The target is a jacalin-type lectin domain-containing protein from Dipteronia. Its binding site combines strands and loops from near the start of the chain with others much later in the sequence, and a 90-residue minibinder meets them with its first and fourth helices.

Target sequence: METVNIGLWGDDQNGDTWDFPPPSTDSSLKEIYIEYGEIVNLLRFTSIDNKTGATTTSGTFGGPGVKNATASIKVPTEYLISISGTTKPDTKSGHVVIESLTFNPSDNTKPPYGPYGPTPPTGSDFKVPIERGKVVGFFGRQIKGGHITAIGSHVIP

Starting binder: SEKYKRALRLVSKIDQEVTKAMNSGDFEKAINFIDKSFEEEKDKLKEKELKNFFEEAKKSLKKKPDTPEEKKKVMKEVNELEKKFLKSYL

Every structure and outcome here is computed, and nothing has been measured. Each round changes the template, meaning the best binder so far.

Round 1. Would swapping the template for the p.Met22Phe variant improve our hit?

Result: No, it is predicted to be a lateral move. In helix 1, Met22 only grazes target Ser124. The phenylalanine ring rests against that residue, but binder Thr19 loses contact with target Thr87, perhaps cancelling any benefit. Met22 stays.

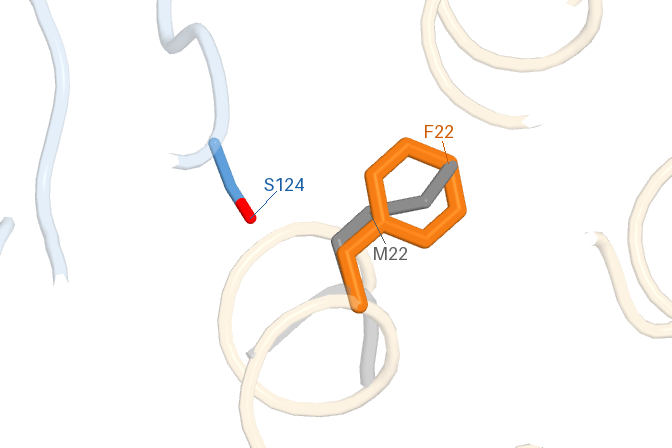
The p.Met22Phe change beside target Ser124, with the old side chain gray, the new one orange and the target blue. In every panel, a dashed line is a polar contact in that particular model; a bond that most other predictions lack is treated as absent in the text.

Round 2. Is binding impaired by p.Ser12Ala?

Result: Yes, predicted binding is impaired. Ser12 in helix 1 lies against target Ile6 and hydrogen-bonds to the backbone of target Gly7. Alanine keeps the packing but lacks the hydroxyl, the likely cause of the decline. New contacts from binder Arg9 to target Val4 and binder Gln16 to target Asp12 do not compensate, and Ser12 is retained.

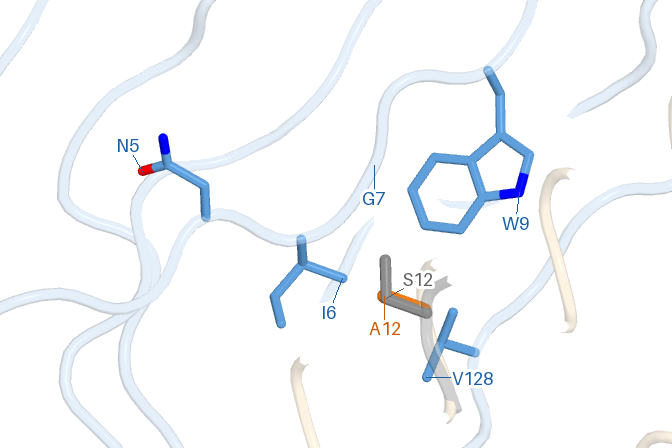
The p.Ser12Ala change near target Ile6, Gly7 and Trp9.

Round 3. Is the p.Glu2Lys/p.Asp15Phe/p.Thr19Ile variant a stronger binder?

Result: No, it is predicted to be far weaker and is dropped. In the template's helix 1, Glu2 sits near the like-charged target Glu2, Asp15 hydrogen-bonds to target Trp9, and Thr19 touches target Thr87. The variant cannot be placed reliably, so its contacts are unknown. Replacing a hydrogen-bonding group with a bulky ring may hurt, but no single change can be blamed.

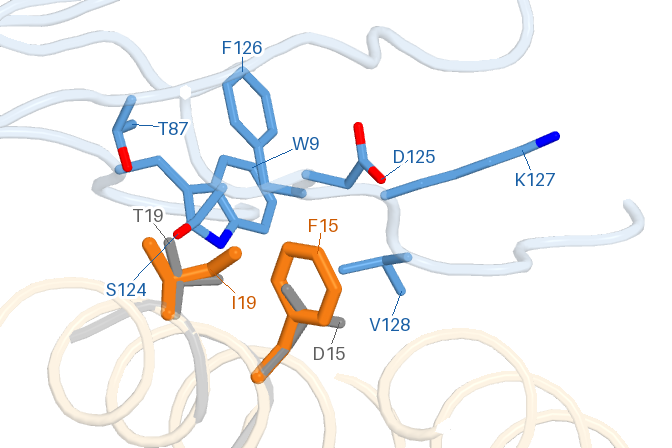
The p.Asp15Phe/p.Thr19Ile changes laid onto the template's pose, near target Trp9, Thr87 and Val128.

Round 4. Would adopting p.Ser12Met improve our hit?

Result: No, a large setback is predicted. Serine's contacts with target Ile6 and Gly7 give way to an uncertain binding position. Methionine lacks the hydroxyl and may be too long to fit so near the target backbone. The template stands.

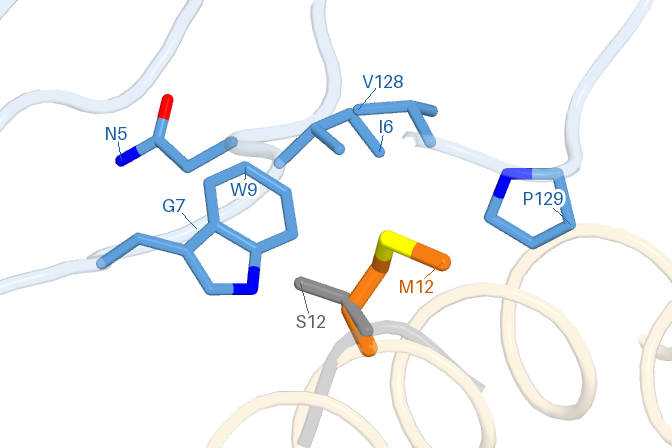
The p.Ser12Met change near target Ile6, Gly7 and Val128.

Round 5. Is binding impaired by p.Ser12Leu?

Result: Yes, severely, according to the prediction. Leucine might seem a good partner for the hydrophobic target Ile6, yet no dependable arrangement emerges. It cannot reproduce serine's bond to target Gly7, and its branched bulk probably crowds the site. It is discarded.

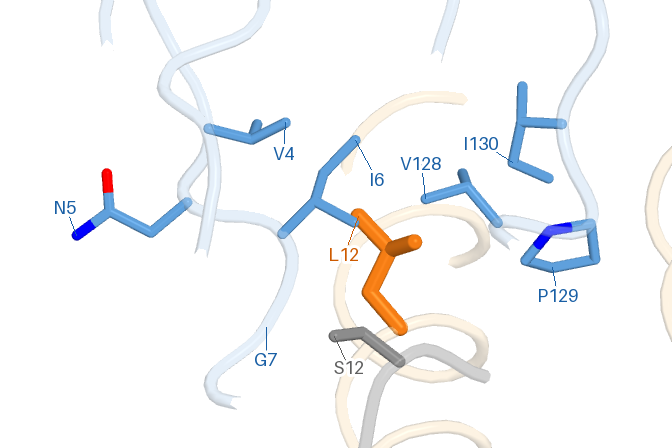
The p.Ser12Leu change near target Ile6, Gly7 and Ile130.

Round 6. Is the p.Ser12Gln variant a stronger binder?

Result: No, it is modelled as far weaker, again without a trustworthy placement. Glutamine can form hydrogen bonds but reaches much farther than serine. Together, the substitutions suggest that this spot beside target Gly7 needs both small size and a hydroxyl. Ser12 stays.

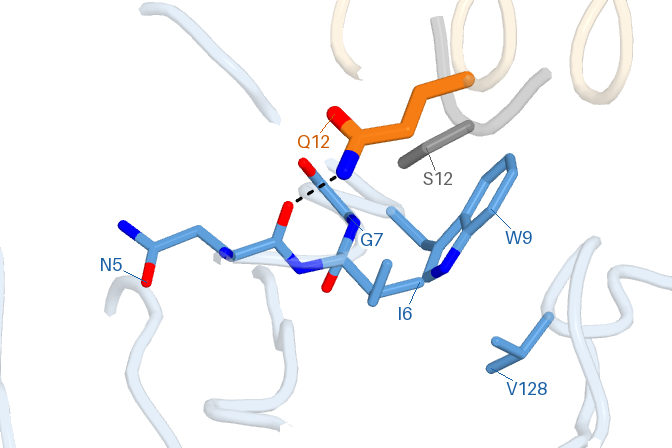
The p.Ser12Gln change near target Asn5, Ile6 and Gly7.

Round 7. Would swapping the template for p.Lys5Arg/p.Arg9Met/p.Lys87Trp improve our hit?

Result: Yes, an improvement is predicted, and this becomes the template. In helix 1, Arg5 keeps lysine's salt bridge to target Glu2 and its packing against target Val4 and Pro157. Met9 settles onto the hydrophobic Val4, which Arg9 hardly reaches. In helix 4, Trp87 still lies against target Glu131 but gives up the salt bridge.

Binder Tyr4 and Thr19 also gain hydrogen bonds to the target backbone, at Arg132 and Asp125 respectively. Better nonpolar packing may contribute, but this round cannot separate the changes.

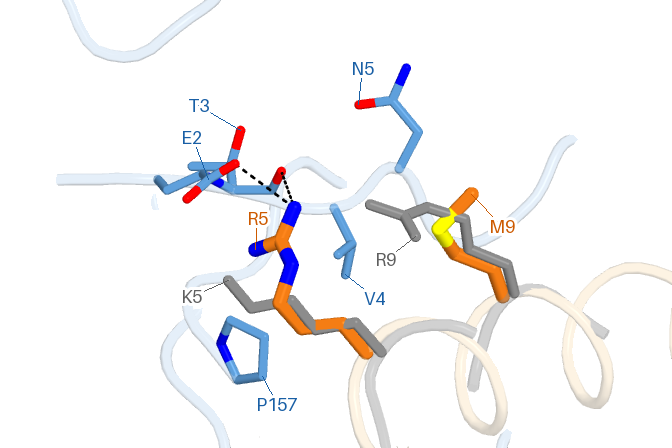
The p.Lys5Arg/p.Arg9Met changes near target Glu2, Val4 and Pro157.

Round 8. Is binding impaired by p.Asp15Asn?

Result: Not at all; predicted binding is enhanced, and Asn15 joins the template. This helix 1 residue keeps aspartate's hydrogen bond and packing with target Trp9, adding contact with target Val128 and a bond to the backbone of target Lys127. An amide can donate hydrogen bonds as well as accept them, which probably suits exposed backbone better than a carboxylate does.

Binder Asn79 also bonds to the Lys127 backbone, while binder Thr19 trades its bond to target Asp125 for packing against Trp9.

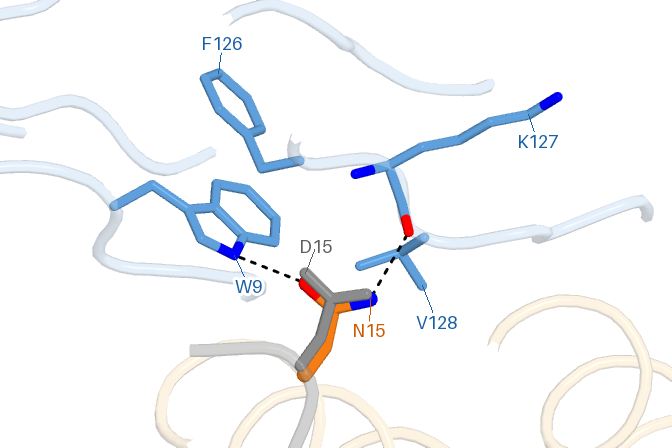
The p.Asp15Asn change near target Trp9, Lys127 and Val128.

Round 9. Is the p.Glu82Ala variant a stronger binder?

Result: No, it is predicted to be weaker, so Glu82 stays. Both side chains touch target Pro129 from helix 4, though binder Tyr4 loses its packing against target Arg132. Alanine may cover the proline less fully, but the contacts offer no clear explanation.

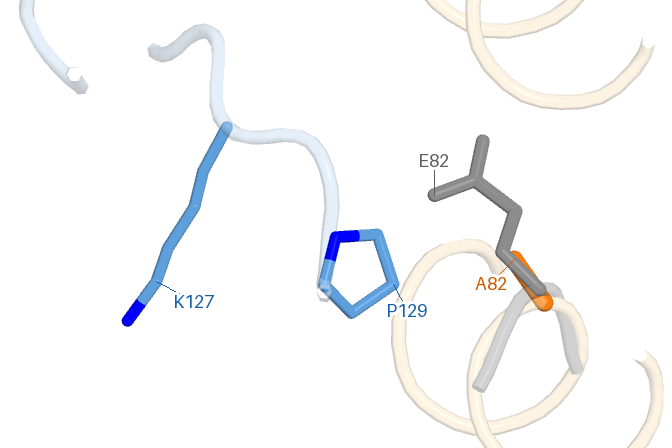
The p.Glu82Ala change near target Lys127 and Pro129.

Round 10. Would adopting p.Thr19Asn improve our hit?

Result: Yes, the prediction improves, and Asn19 is carried forward. Thr19 in helix 1 simply rests against target Trp9. Asparagine keeps that contact, packs against and hydrogen-bonds to target Thr87, and bonds to the target backbone at Ser124 and Asp125. Its amide appears to have a suitable reach for this polar patch. Binder Asn23 also gains contact with target Pro89.

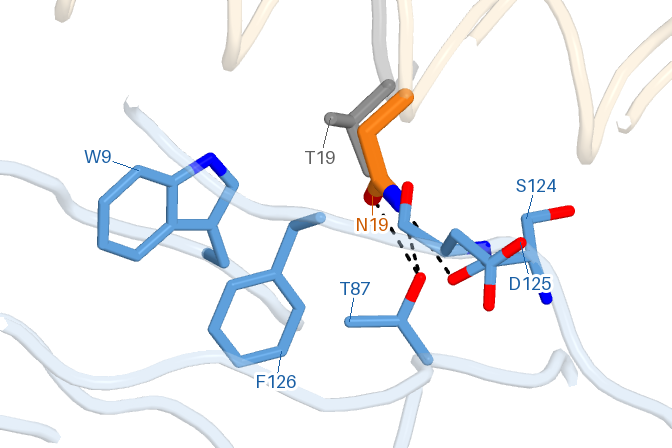
The p.Thr19Asn change near target Trp9, Thr87, Ser124 and Asp125.

Round 11. Is binding impaired by p.Asn19Gln/p.Asn79Glu/p.Glu82Phe?

Result: Yes, a large loss is predicted, and the template stands. Gln19 keeps the bonds to target Thr87 and Ser124 and lies against target Asp125 and Phe126, but loses the Asp125 backbone bond and contact with target Trp9. In helix 4, Glu79 remains marginal to the interface, and Phe82 meets target Pro129 as glutamate does.

Binder Asn15 loses its bond to Trp9 and contact with target Val128, and binder Asn23 leaves target Pro89, although binder Gln16 gains packing against target Gly7 and Trp9. The longer Gln19 may disturb its neighbours, but its effect is not isolated.

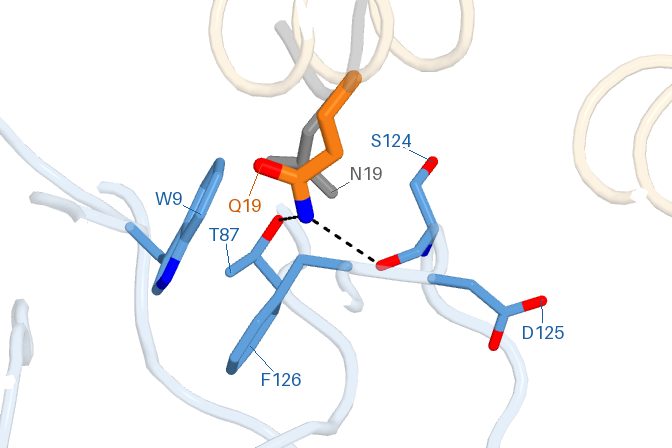
The p.Asn19Gln change near target Thr87, Ser124, Asp125 and Phe126.

Round 12. Is the p.Asn79Leu variant a stronger binder?

Result: No, it is expected to bind about as well. In the current template, Asn79 only brushes target Lys127 and Pro129. Leucine packs against both, but binder Asn15 loses packing with target Trp9, possibly offsetting the gain. Asn79 stays.

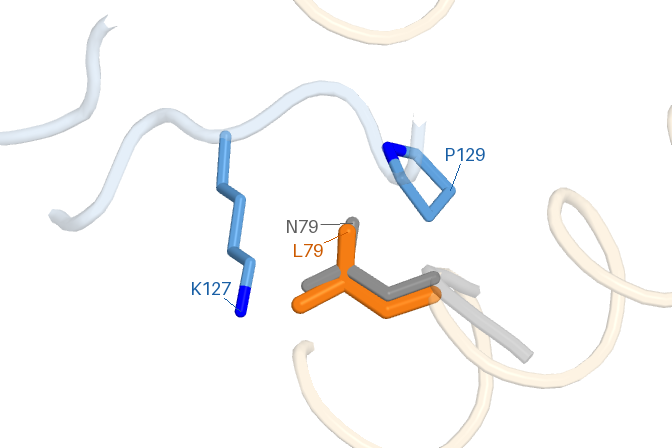
The p.Asn79Leu change near target Lys127 and Pro129.

Round 13. Would swapping the template for p.Asn79Glu improve our hit?

Result: No, the prediction is about level, and the change is not kept. Like asparagine, glutamate scarcely reaches target Lys127 and Pro129, and no salt bridge forms. This change alone therefore seems unlikely to explain round 11.

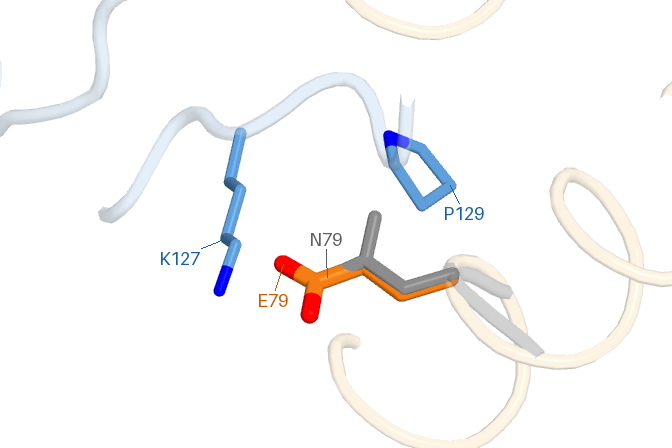
The p.Asn79Glu change near target Lys127 and Pro129.

Round 14. Is binding impaired by p.Gln16Met?

Result: No, predicted binding is preserved. Gln16 in helix 1 touches target Leu8 and hydrogen-bonds to its backbone and to target Asp12. Methionine loses those bonds but lies against both Leu8 and target Trp9, apparently an even trade of polar for hydrophobic contact. Gln16 stays.

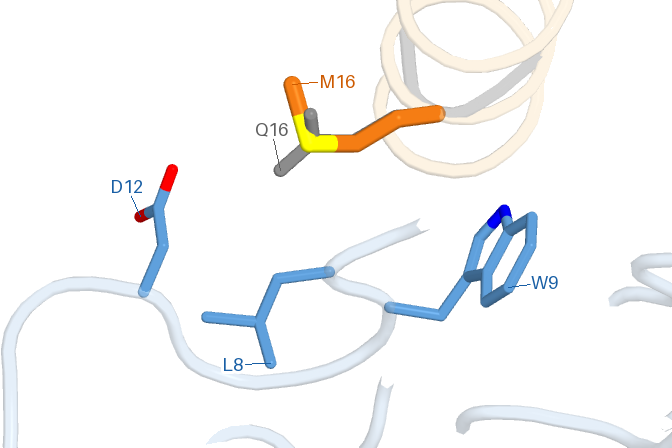
The p.Gln16Met change near target Leu8, Trp9 and Asp12.

Round 15. Is the p.Lys72Met variant a stronger binder?

Result: No, its computed binding is similar, and the template stands. Lys72 in helix 4 forms a salt bridge with target Asp125, whereas methionine makes no lasting contact. Binder Gln16 gains contacts with target Gly7 and Trp9, so either these compensate or the bridge contributes little.

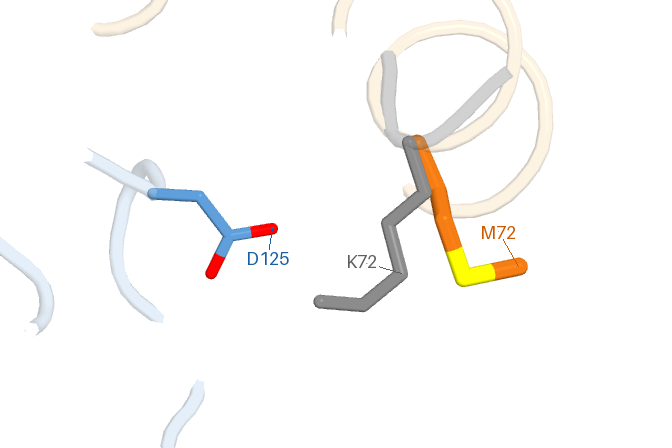
The p.Lys72Met change beside target Asp125.

Round 16. Would adopting p.Lys72Arg improve our hit?

Result: No, it is modelled as a lateral move, so Lys72 stays. Arginine keeps the positive charge but only skims target Asp125. Both replacements lose the salt bridge without evident cost, suggesting that it is dispensable.

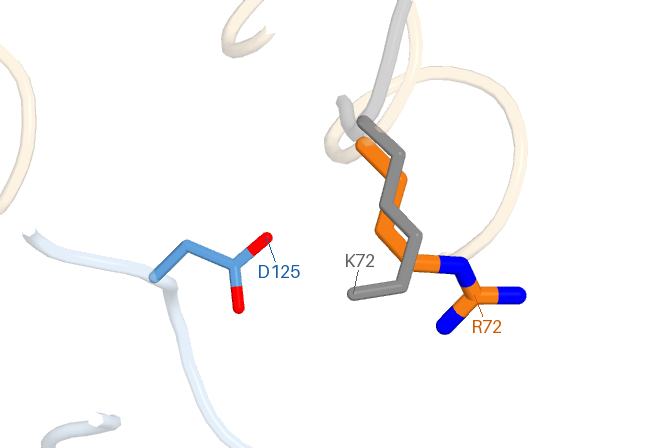
The p.Lys72Arg change beside target Asp125.

Round 17. Is binding impaired by p.Arg5Lys?

Result: No, it is preserved in the prediction. Lysine makes the same salt bridge with target Glu2 and the same contacts with target Val4 and Pro157, although binder Glu2 now approaches the like-charged target Glu2. Arg5 stays, but this reversal suggests that round 7 owes more to Met9, Trp87 or both.

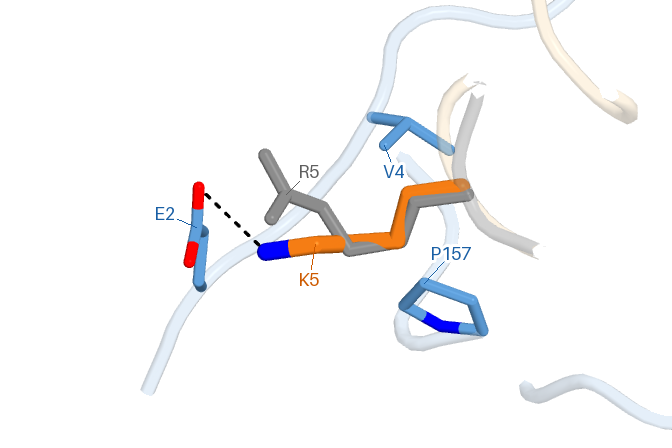
The p.Arg5Lys change near target Glu2, Val4 and Pro157.

The best design overall is the template from round 10, carrying p.Lys5Arg/p.Arg9Met/p.Asp15Asn/p.Thr19Asn/p.Lys87Trp. It is predicted to bind far better than the starting binder, with a confidently modelled interface.

Final binder: SEKYRRALMLVSKINQEVNKAMNSGDFEKAINFIDKSFEEEKDKLKEKELKNFFEEAKKSLKKKPDTPEEKKKVMKEVNELEKKFLWSYL

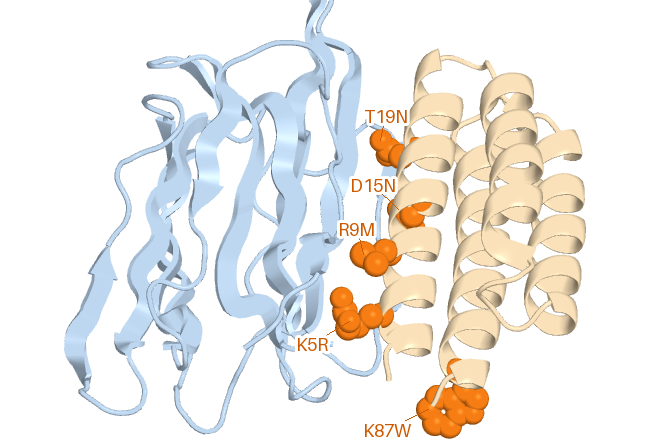
The whole final complex, with the target pale blue, the binder pale orange and side chains that differ from the start as orange spheres.

Against this target, the predictions favor short polar side chains on binder helix 1 that hydrogen-bond to the target backbone: Ser12 to Gly7, Asn15 to Lys127, and Asn19 to Ser124 and Asp125. Both asparagines also lie against target Trp9. Around this core, they favor lysine or arginine at binder position 5 facing target Glu2, glutamate over alanine at 82 beside target Pro129, and Met9 with Trp87, whose separate contributions are unknown. Binder positions 16, 22, 72 and 79 tolerate the single changes tried without benefiting. The predictions argue against enlarging Ser12 or removing its hydroxyl, and against the tested combinations that put hydrophobic residues at 15 and 19 or a longer amide at 19 alongside an aromatic ring at 82.